The target was a VOC domain-containing protein from Pseudomonadota, or possibly one domain of it: MKVAHVALWTADLAEQAAFWQEFFSAQVGEKYVSQNRPGFESHFVQLSEGASIELMTLPVLADALTNKEGCGWAHVAISVGSKADVEALASKAAERGILVAPPRMTGDGFYEAIVSDPDGNLIEITSD

The starting design was a minibinder of 64 residues: GNDDPFSPEVLERNRQRIEAIQPLQKIRRRLKRMAQSADGDIAAILIAMAEEVRERIRAVRRLN

The predicted pose of the binder on its target:
Amino acid sequence: MKVAHVALWTADLAEQAAFWQEFFSAQVGEKYVSQNRPGFESHFVQLSEGASIELMTLPVLADALTNKEGCGWAHVAISVGSKADVEALASKAAERGILVAPPRMTGDGFYEAIVSDPDGNLIEITSD
Amino acid sequence: GNDDPFSPEVLERNRQRIEAIQPLQKIRRRLKRMAQSADGDIAAILIAMAEEVRERIRAVRRLN
Repeated sequence: MKVAHVALWTADLAEQAAFWQEFFSAQVGEKYVSQNRPGFESHFVQLSEGASIELMTLPVLADALTNKEGCGWAHVAISVGSKADVEALASKAAERGILVAPPRMTGDGFYEAIVSDPDGNLIEITSD
Repeated sequence: GNDDPFSPEVLERNRQRIEAIQPLQKIRRRLKRMAQSADGDIAAILIAMAEEVRERIRAVRRLN
């Protein structure tokens, strides 16, 4: 078994797709427009390997939780290469005002930081 | 040094931007919800207001 994809809701599909393409150099697939659910649109986003990310929107979405330490899915983790690669992306995030937590060593030997996407979802960037 | 990309000052600016954007997204979503149930001319005004809020979110992200 493997994770086929993870999905997130966004208030602005184009903005979220641009974020993945520009910040992570991801490949953004063709936009899907649902015939069965009016106003549903999505993009599949692919990194170099692993599960794809499905970006989804509807015309009306509930507000995101303001406390990110609630029960449920907490974040997606993206392995970005070396510790130097983590620092470079974290520095880029800091310049853009989206760095939630600076790079630090974890107890299991990974080097990681936390960034926020356009909708406030947490993305962990970690060393391989 | 003052060029530390992870200084307390840099982290505080990041926190402030993130906190500013969250309520703007809530306002934008609320305007879009209101437009769904409004008559044509009112809906068009509400959609235009939602787009203006989106432009301000983009501006906050580009600061510094």

The site consisted largely of target loops and the helices beside them. At one end, a mostly nonpolar stretch from Ala90 to Pro103 received the binder's Phe6, from an opening loop, and Leu11, Asn14 and Ile18, from its first helix. Farther along, the target's acidic Asp12, Glu15 and Asp63 paired with arginines from both binder helices.

All structures and binding changes described here were predicted by computation, not observed in experiments. Each trial made one or more swaps in the incumbent, the best binder design up to that point.

## Trial 1: Position 22

Leucine in place of Gln22 left predicted affinity about the same, and the starting design remained the incumbent. The glutamine, in the first helix, had grazed target Lys68, whereas leucine brushed Asp119 and Gly120. One marginal contact had been traded for another.

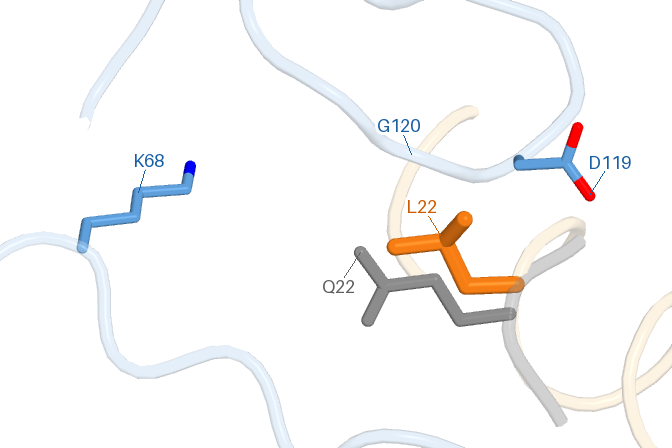
Leucine (orange) in place of Gln22 (gray), with target Lys68, Asp119 and Gly120 (blue). Each close-up shows one of several predicted models, with close polar atoms joined by dashes; the description keeps to bonds found in a majority of the models.

## Trial 2: Positions 9, 17 and 32

Alanine in place of Glu9, lysine in place of Arg17 and arginine in place of Lys32 were predicted to be tolerated, but were not kept. Position 9 had no lasting partner. Lys17 and Arg32 formed hydrogen bonds to the target backbone at Glu95 and Ala11, respectively. Losses elsewhere, including the bond from binder Asn14 to target Ala94, may have offset these gains.

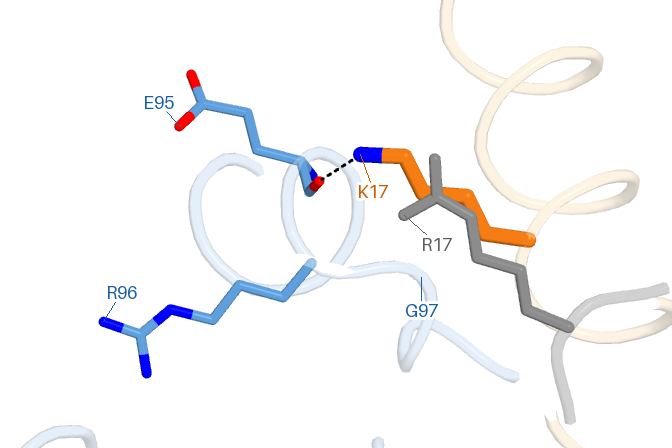
Lysine in place of Arg17, beside target Glu95, Arg96 and Gly97.

## Trial 3: Positions 6, 28 and 54

Glutamine in place of Phe6, isoleucine in place of Arg28 and histidine in place of Arg54 made a far poorer predicted binder, which could not be placed reliably on the target. Phe6 had rested against target Ala90, Ser91, Leu99, Pro102 and Pro103, and both arginines had formed salt bridges with target Asp12. Removing either the packing or the charges could have been responsible.

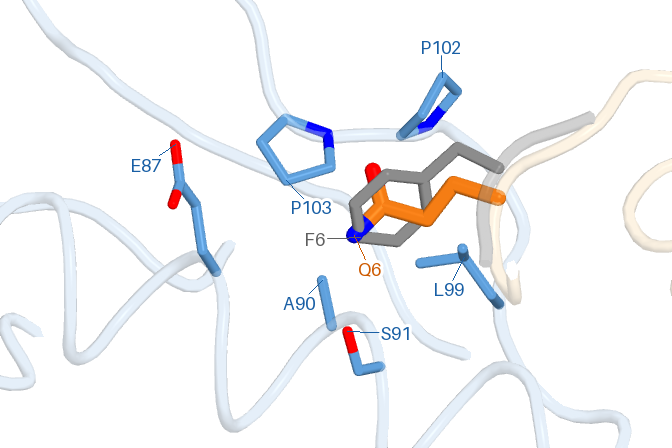
Glutamine in place of Phe6, with target residues including Leu99, Pro102 and Pro103.

## Trial 4: Positions 3, 17 and 55

With asparagine in place of Asp3, lysine in place of Arg17 and alanine in place of Glu55, predicted affinity hardly moved, and the incumbent stood. Positions 3 and 55 stayed clear of the target. Lys17 again bonded to the backbone of target Glu95 while binder Asn14 lost its bond to Ala94, suggesting an even exchange.

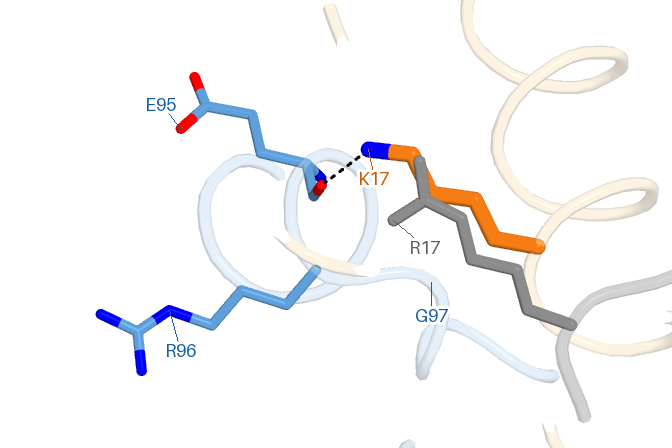
Target Glu95, Arg96 and Gly97 near lysine in place of Arg17.

## Trial 5: Position 6

Tyrosine in place of Phe6 was predicted to be severely damaging. No dependable bound arrangement emerged, although the swap added only a hydroxyl group. The nonpolar surface around target Leu99, Pro102 and Pro103 probably offered that group too little room, or no partner to compensate for the water it would shed.

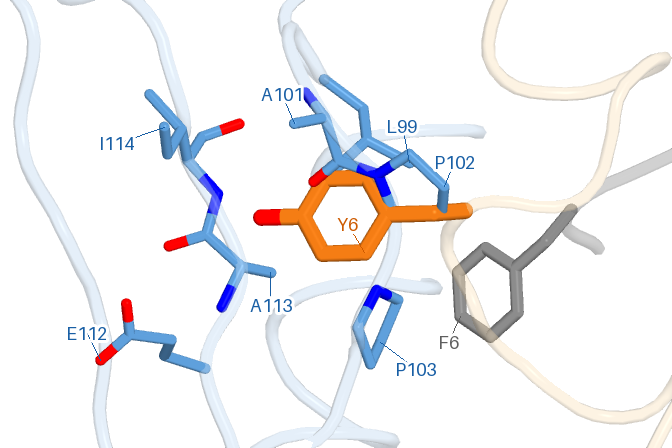
Tyrosine in place of Phe6, overlaid on the incumbent's pose near target Leu99, Pro102, Pro103 and Ile114.

## Trial 6: Positions 18, 33 and 54

Predicted affinity fell steeply with alanine in place of Ile18, glutamate in place of Arg33 and proline in place of Arg54. The binder's position became uncertain, and each swap was a plausible cause. Alanine shortened a side chain that had lain against target Ile98, Val100 and Ser116, and glutamate reversed a charge facing target Asp63. Proline removed a partner of target Asp12 and may have distorted the second helix.

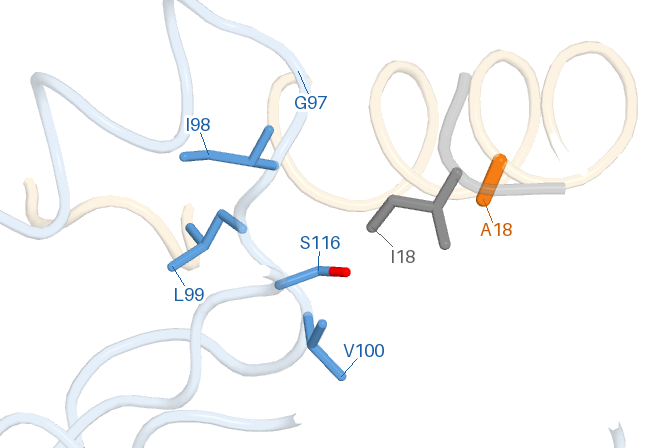
Alanine in place of Ile18, overlaid on the incumbent's pose near target Ile98, Val100 and Ser116.

## Trial 7: Positions 18, 33 and 63

Proline in place of Ile18, phenylalanine in place of Arg33 and methionine in place of Leu63 gave a much poorer predicted binder, with no trustworthy placement. Binder Leu63 had made no steady contact, so suspicion fell on the other swaps. Proline lacks the backbone hydrogen that a helix needs, and phenylalanine could not reproduce the salt bridge to target Asp63.

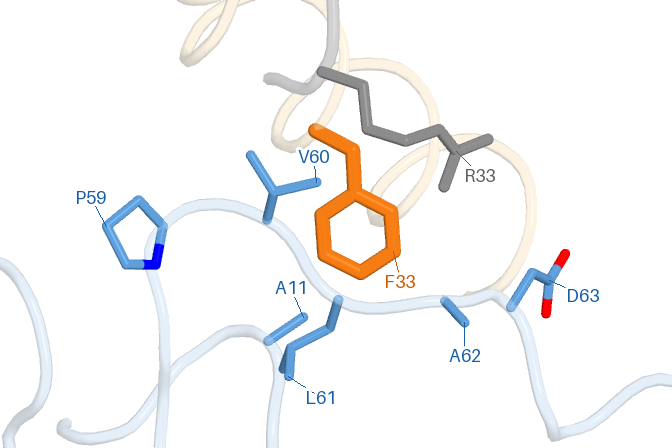
Phenylalanine in place of Arg33, near target Val60, Leu61 and Asp63.

## Trial 8: Positions 2, 22 and 55

Proline in place of Asn2, leucine in place of Gln22 and alanine in place of Glu55 produced a better predicted binder, which became the incumbent. Leu22 only skimmed target Asp119 and Gly120, and the other two positions had no stable partners. Elsewhere, binder Arg28 gained a hydrogen bond to the backbone of target Ala11, and binder Arg58 a salt bridge to target Glu15. The benefit may thus have been indirect. Leu22 had been neutral alone, and no single swap could be credited.

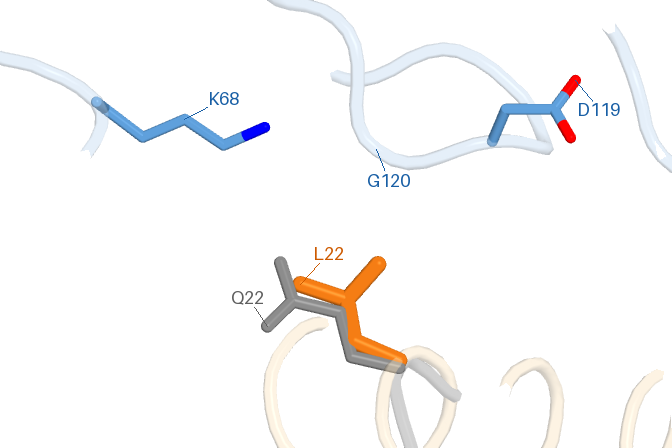
Leucine in place of Gln22, with target Lys68, Asp119 and Gly120.

## Trial 9: Position 23

With alanine in place of Pro23, predicted affinity rose sharply, and the swap was carried forward. The contacts did not explain this, since neither residue steadily touched the target and binder Arg29 even lost its packing against target Ala11. Proline strains a helix, however, whereas alanine favors one. The swap probably steadied the first helix, which bore most of the interface.

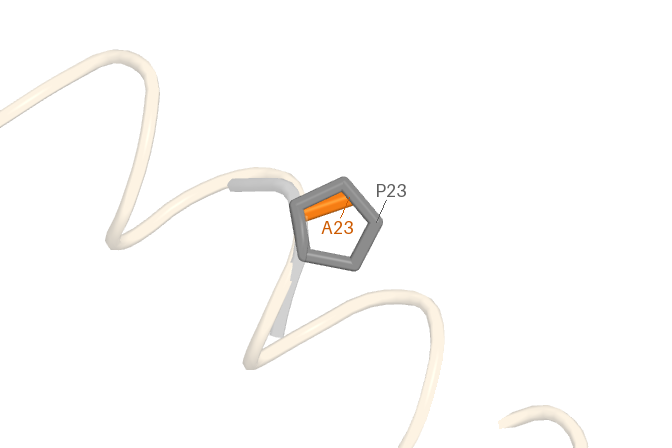
Alanine in place of Pro23, with no target residue near enough to show.

## Trial 10: Positions 6, 25 and 61

Valine in place of Phe6, valine in place of Gln25 and tyrosine in place of Arg61 were predicted to be highly damaging, and left the binding geometry unresolved. In the starting design, Gln25 and Arg61 had both bonded to the backbone of target Pro118, and Arg61 had paired with target Glu15. The cost of removing these polar groups could not be separated from that of losing the Phe6 ring.

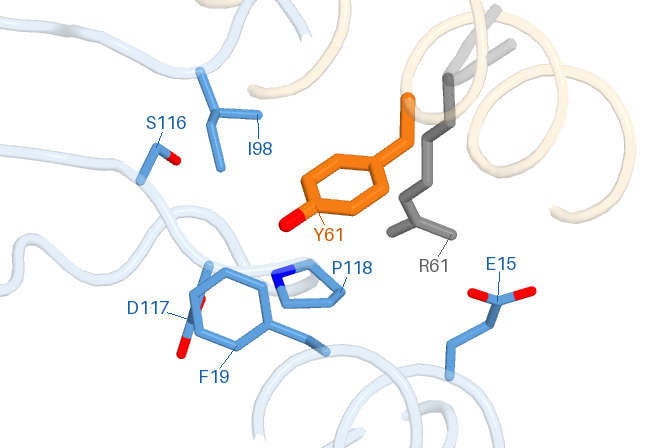
Tyrosine in place of Arg61, near target Glu15, Phe19 and Pro118.

## Trial 11: Positions 22, 32 and 33

Phenylalanine in place of Leu22, arginine in place of Lys32 and histidine in place of Arg33 yielded a poorer predicted binder. Position 22 shifted its packing from target Gly120 to Ala64 and Thr66, while Arg32 retained the lysine's hydrogen bond to the backbone of target Pro59. His33 still lay against target Val60 but formed no salt bridge with Asp63. That loss, natural for a shorter and mostly uncharged residue, was a likely contributor.

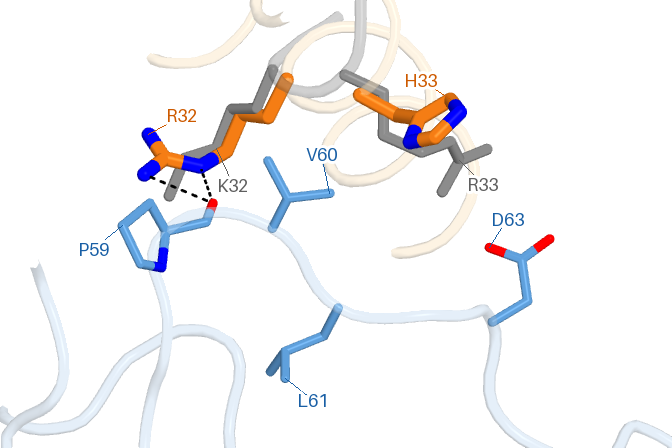
Histidine in place of Arg33 and arginine in place of Lys32, with target Pro59, Val60, Leu61 and Asp63.

## Trial 12: Position 3

Asparagine in place of Asp3 was predicted to be tolerated, and the incumbent was unchanged. Neither side chain engaged the target from this loop position, so the charge apparently mattered little.

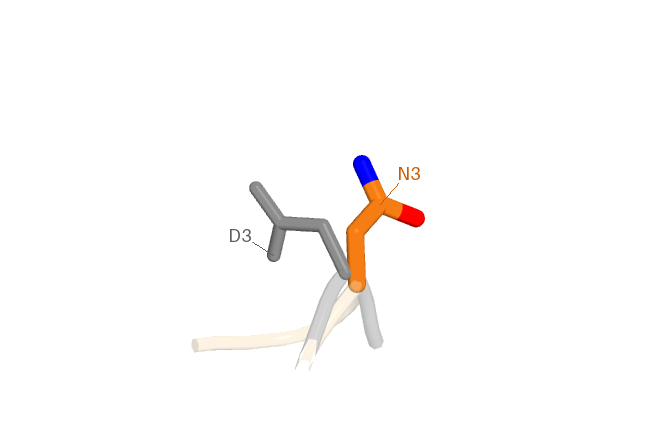
Asparagine in place of Asp3, too far from the target for any of its residues to appear.

## Trial 13: Positions 17, 26 and 33

Proline in place of Arg17, alanine in place of Lys26 and lysine in place of Arg33 brought a large fall in predicted affinity. Pro17 still touched target Gly97 but may have disturbed the helix. Target Asp63 lost both its packing with Lys26 and its salt bridge to position 33, even though lysine preserved the positive charge there. The swaps' separate effects remained unknown.

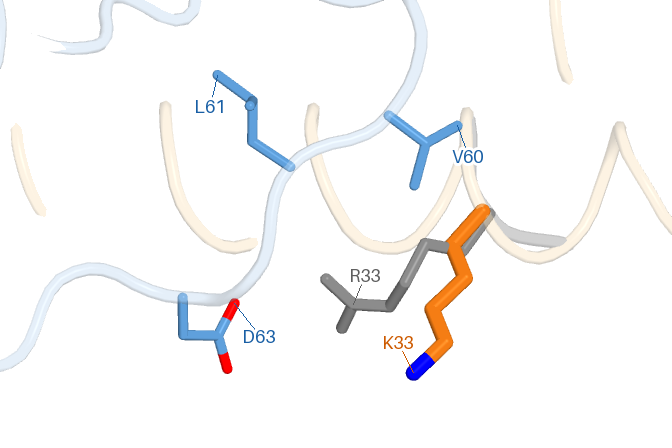
Lysine in place of Arg33, beside target Val60, Leu61 and Asp63.

## Trial 14: Position 36

Histidine in place of Gln36 made no appreciable difference to predicted affinity and was not retained. Both residues leaned against target Val60, a contact that seemed undemanding about side-chain shape.

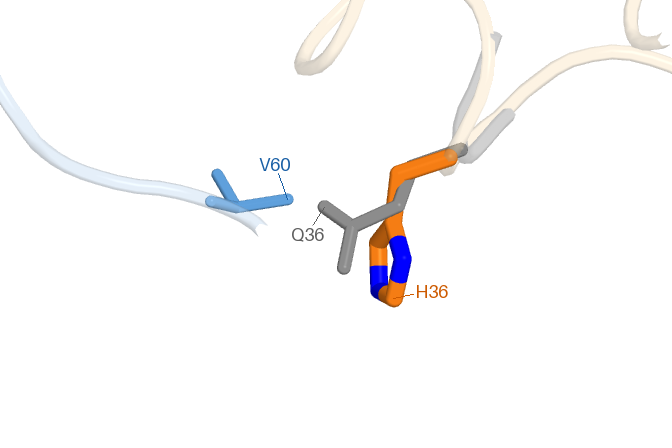
Histidine in place of Gln36, next to target Val60.

## Trial 15: Positions 17, 29 and 56

Lysine in place of Arg17, glutamine in place of Arg29 and threonine in place of Arg56 were together predicted to be advantageous, and all entered the incumbent. Lys17 kept the contact with target Gly97 and added a hydrogen bond to the backbone of Arg96. Gln29 settled against target Ala11, giving up the arginine's salt bridge to Asp63, while position 56 remained outside the interface.

Binder Leu22 also gained packing against target Asp119, although Gln25 lost its bond to target Pro118. Lys17 had already appeared in two neutral trials, and the improvement could be assigned only to the combination.

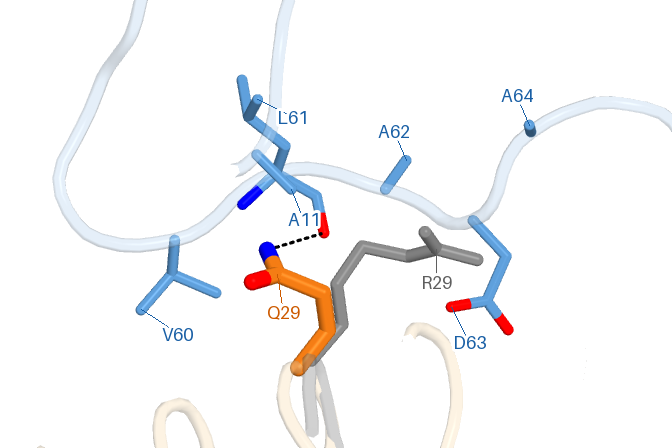
Glutamine in place of Arg29, near target Ala11, Leu61 and Asp63.

## Trial 16: Positions 14, 28 and 29

The design with leucine in place of Asn14, tryptophan in place of Arg28 and leucine in place of Gln29 was a far poorer predicted binder, without a credible bound position. Asn14 had hydrogen-bonded to the target backbone at Ala94, Ile98 and Leu99, which a leucine side chain cannot do. This was a likely cause, though the other swaps also replaced residues that had met target Ala11.

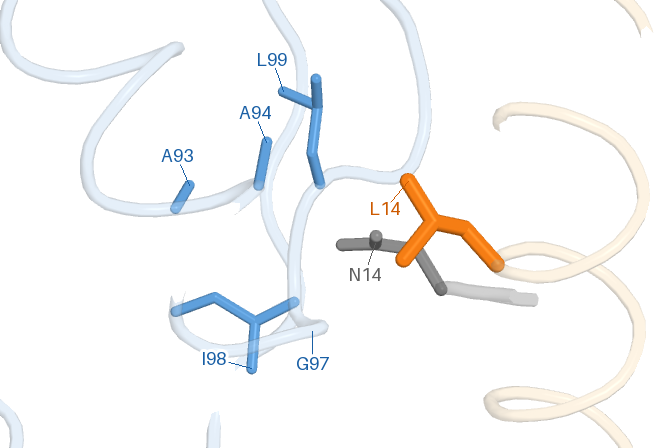
Leucine in place of Asn14, near target Ala94, Ile98 and Leu99.

## Trial 17: Position 18

Predicted affinity fell with serine in place of Ile18. Isoleucine had nestled against target Ile98 and Ser116, whereas the small, polar serine scarcely reached Ser116. Binder Asn14 and Lys17 also lost contacts with target Ala94 and Gly97, respectively, suggesting that nonpolar bulk here helped to seat neighboring residues.

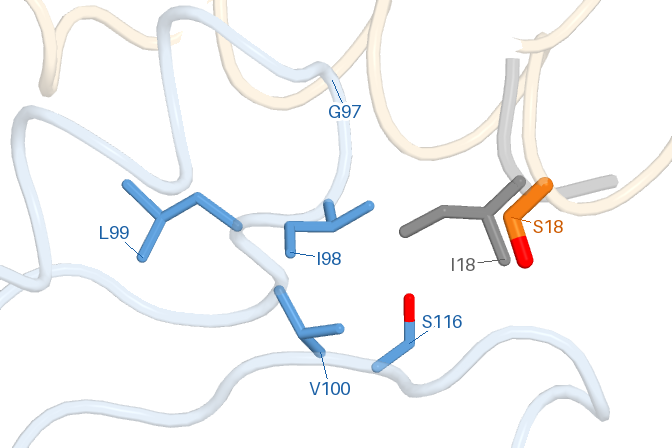
Serine in place of Ile18, near target Ile98, Val100 and Ser116.

## Trial 18: Position 32

Glutamate in place of Lys32 was predicted to be damaging, and the incumbent held. Lysine had donated a hydrogen bond to the backbone of target Pro59, which glutamate only grazed. The probable reason was that a carboxylate has no hydrogen to offer a backbone carbonyl.

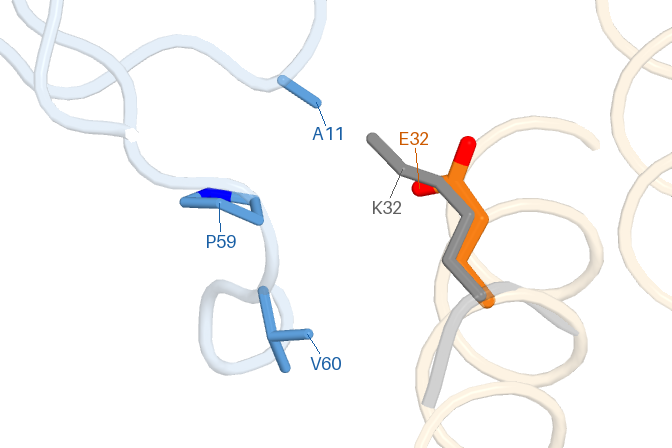
Glutamate in place of Lys32, with target Ala11, Pro59 and Val60.

## The final design and the target's preferences

The best design came from trial 15 and was a far better predicted binder than the start: GPDDPFSPEVLERNRQKIEAILALQKIRQRLKRMAQSADGDIAAILIAMAEEVRATIRAVRRLN

It carried Pro2, Leu22 and Ala55 from trial 8, Ala23 from trial 9, and Lys17, Gln29 and Thr56 from trial 15. Its interface was predicted with confidence.

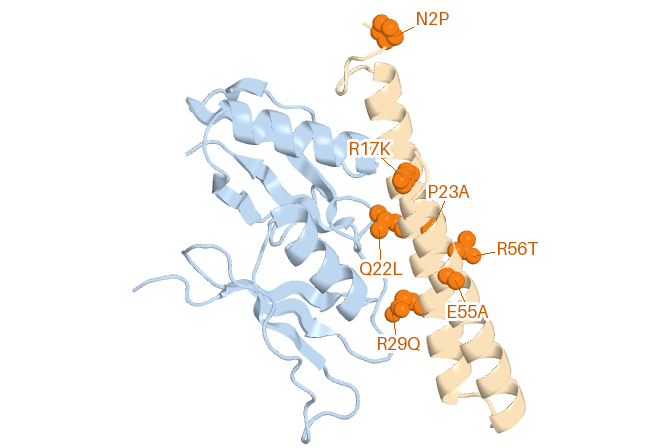
The final complex, with the target in pale blue, the binder in pale orange and side chains changed from the start as orange spheres.

The predictions favored a binder that combined nonpolar packing with hydrogen bonds to the target's backbone. Single swaps gave the clearest evidence, supporting phenylalanine over tyrosine at binder position 6, a bulky nonpolar residue at 18, a positively charged hydrogen-bond donor at 32, and helix-forming alanine at 23, away from the contact surface.

Contacts and combined swaps pointed, less firmly, to an amide at binder position 14 and to arginines at 33, 54 and 61, facing target Asp63, Asp12 and Glu15, respectively, with another at 28 reaching the backbone of target Ala11. Binder positions 3 and 36 allowed some freedom. The predictions disfavored designs that put proline within a helix, altered the Phe6 ring, shrank Ile18, or presented acidic side chains to the target loop from Pro59 to Asp63.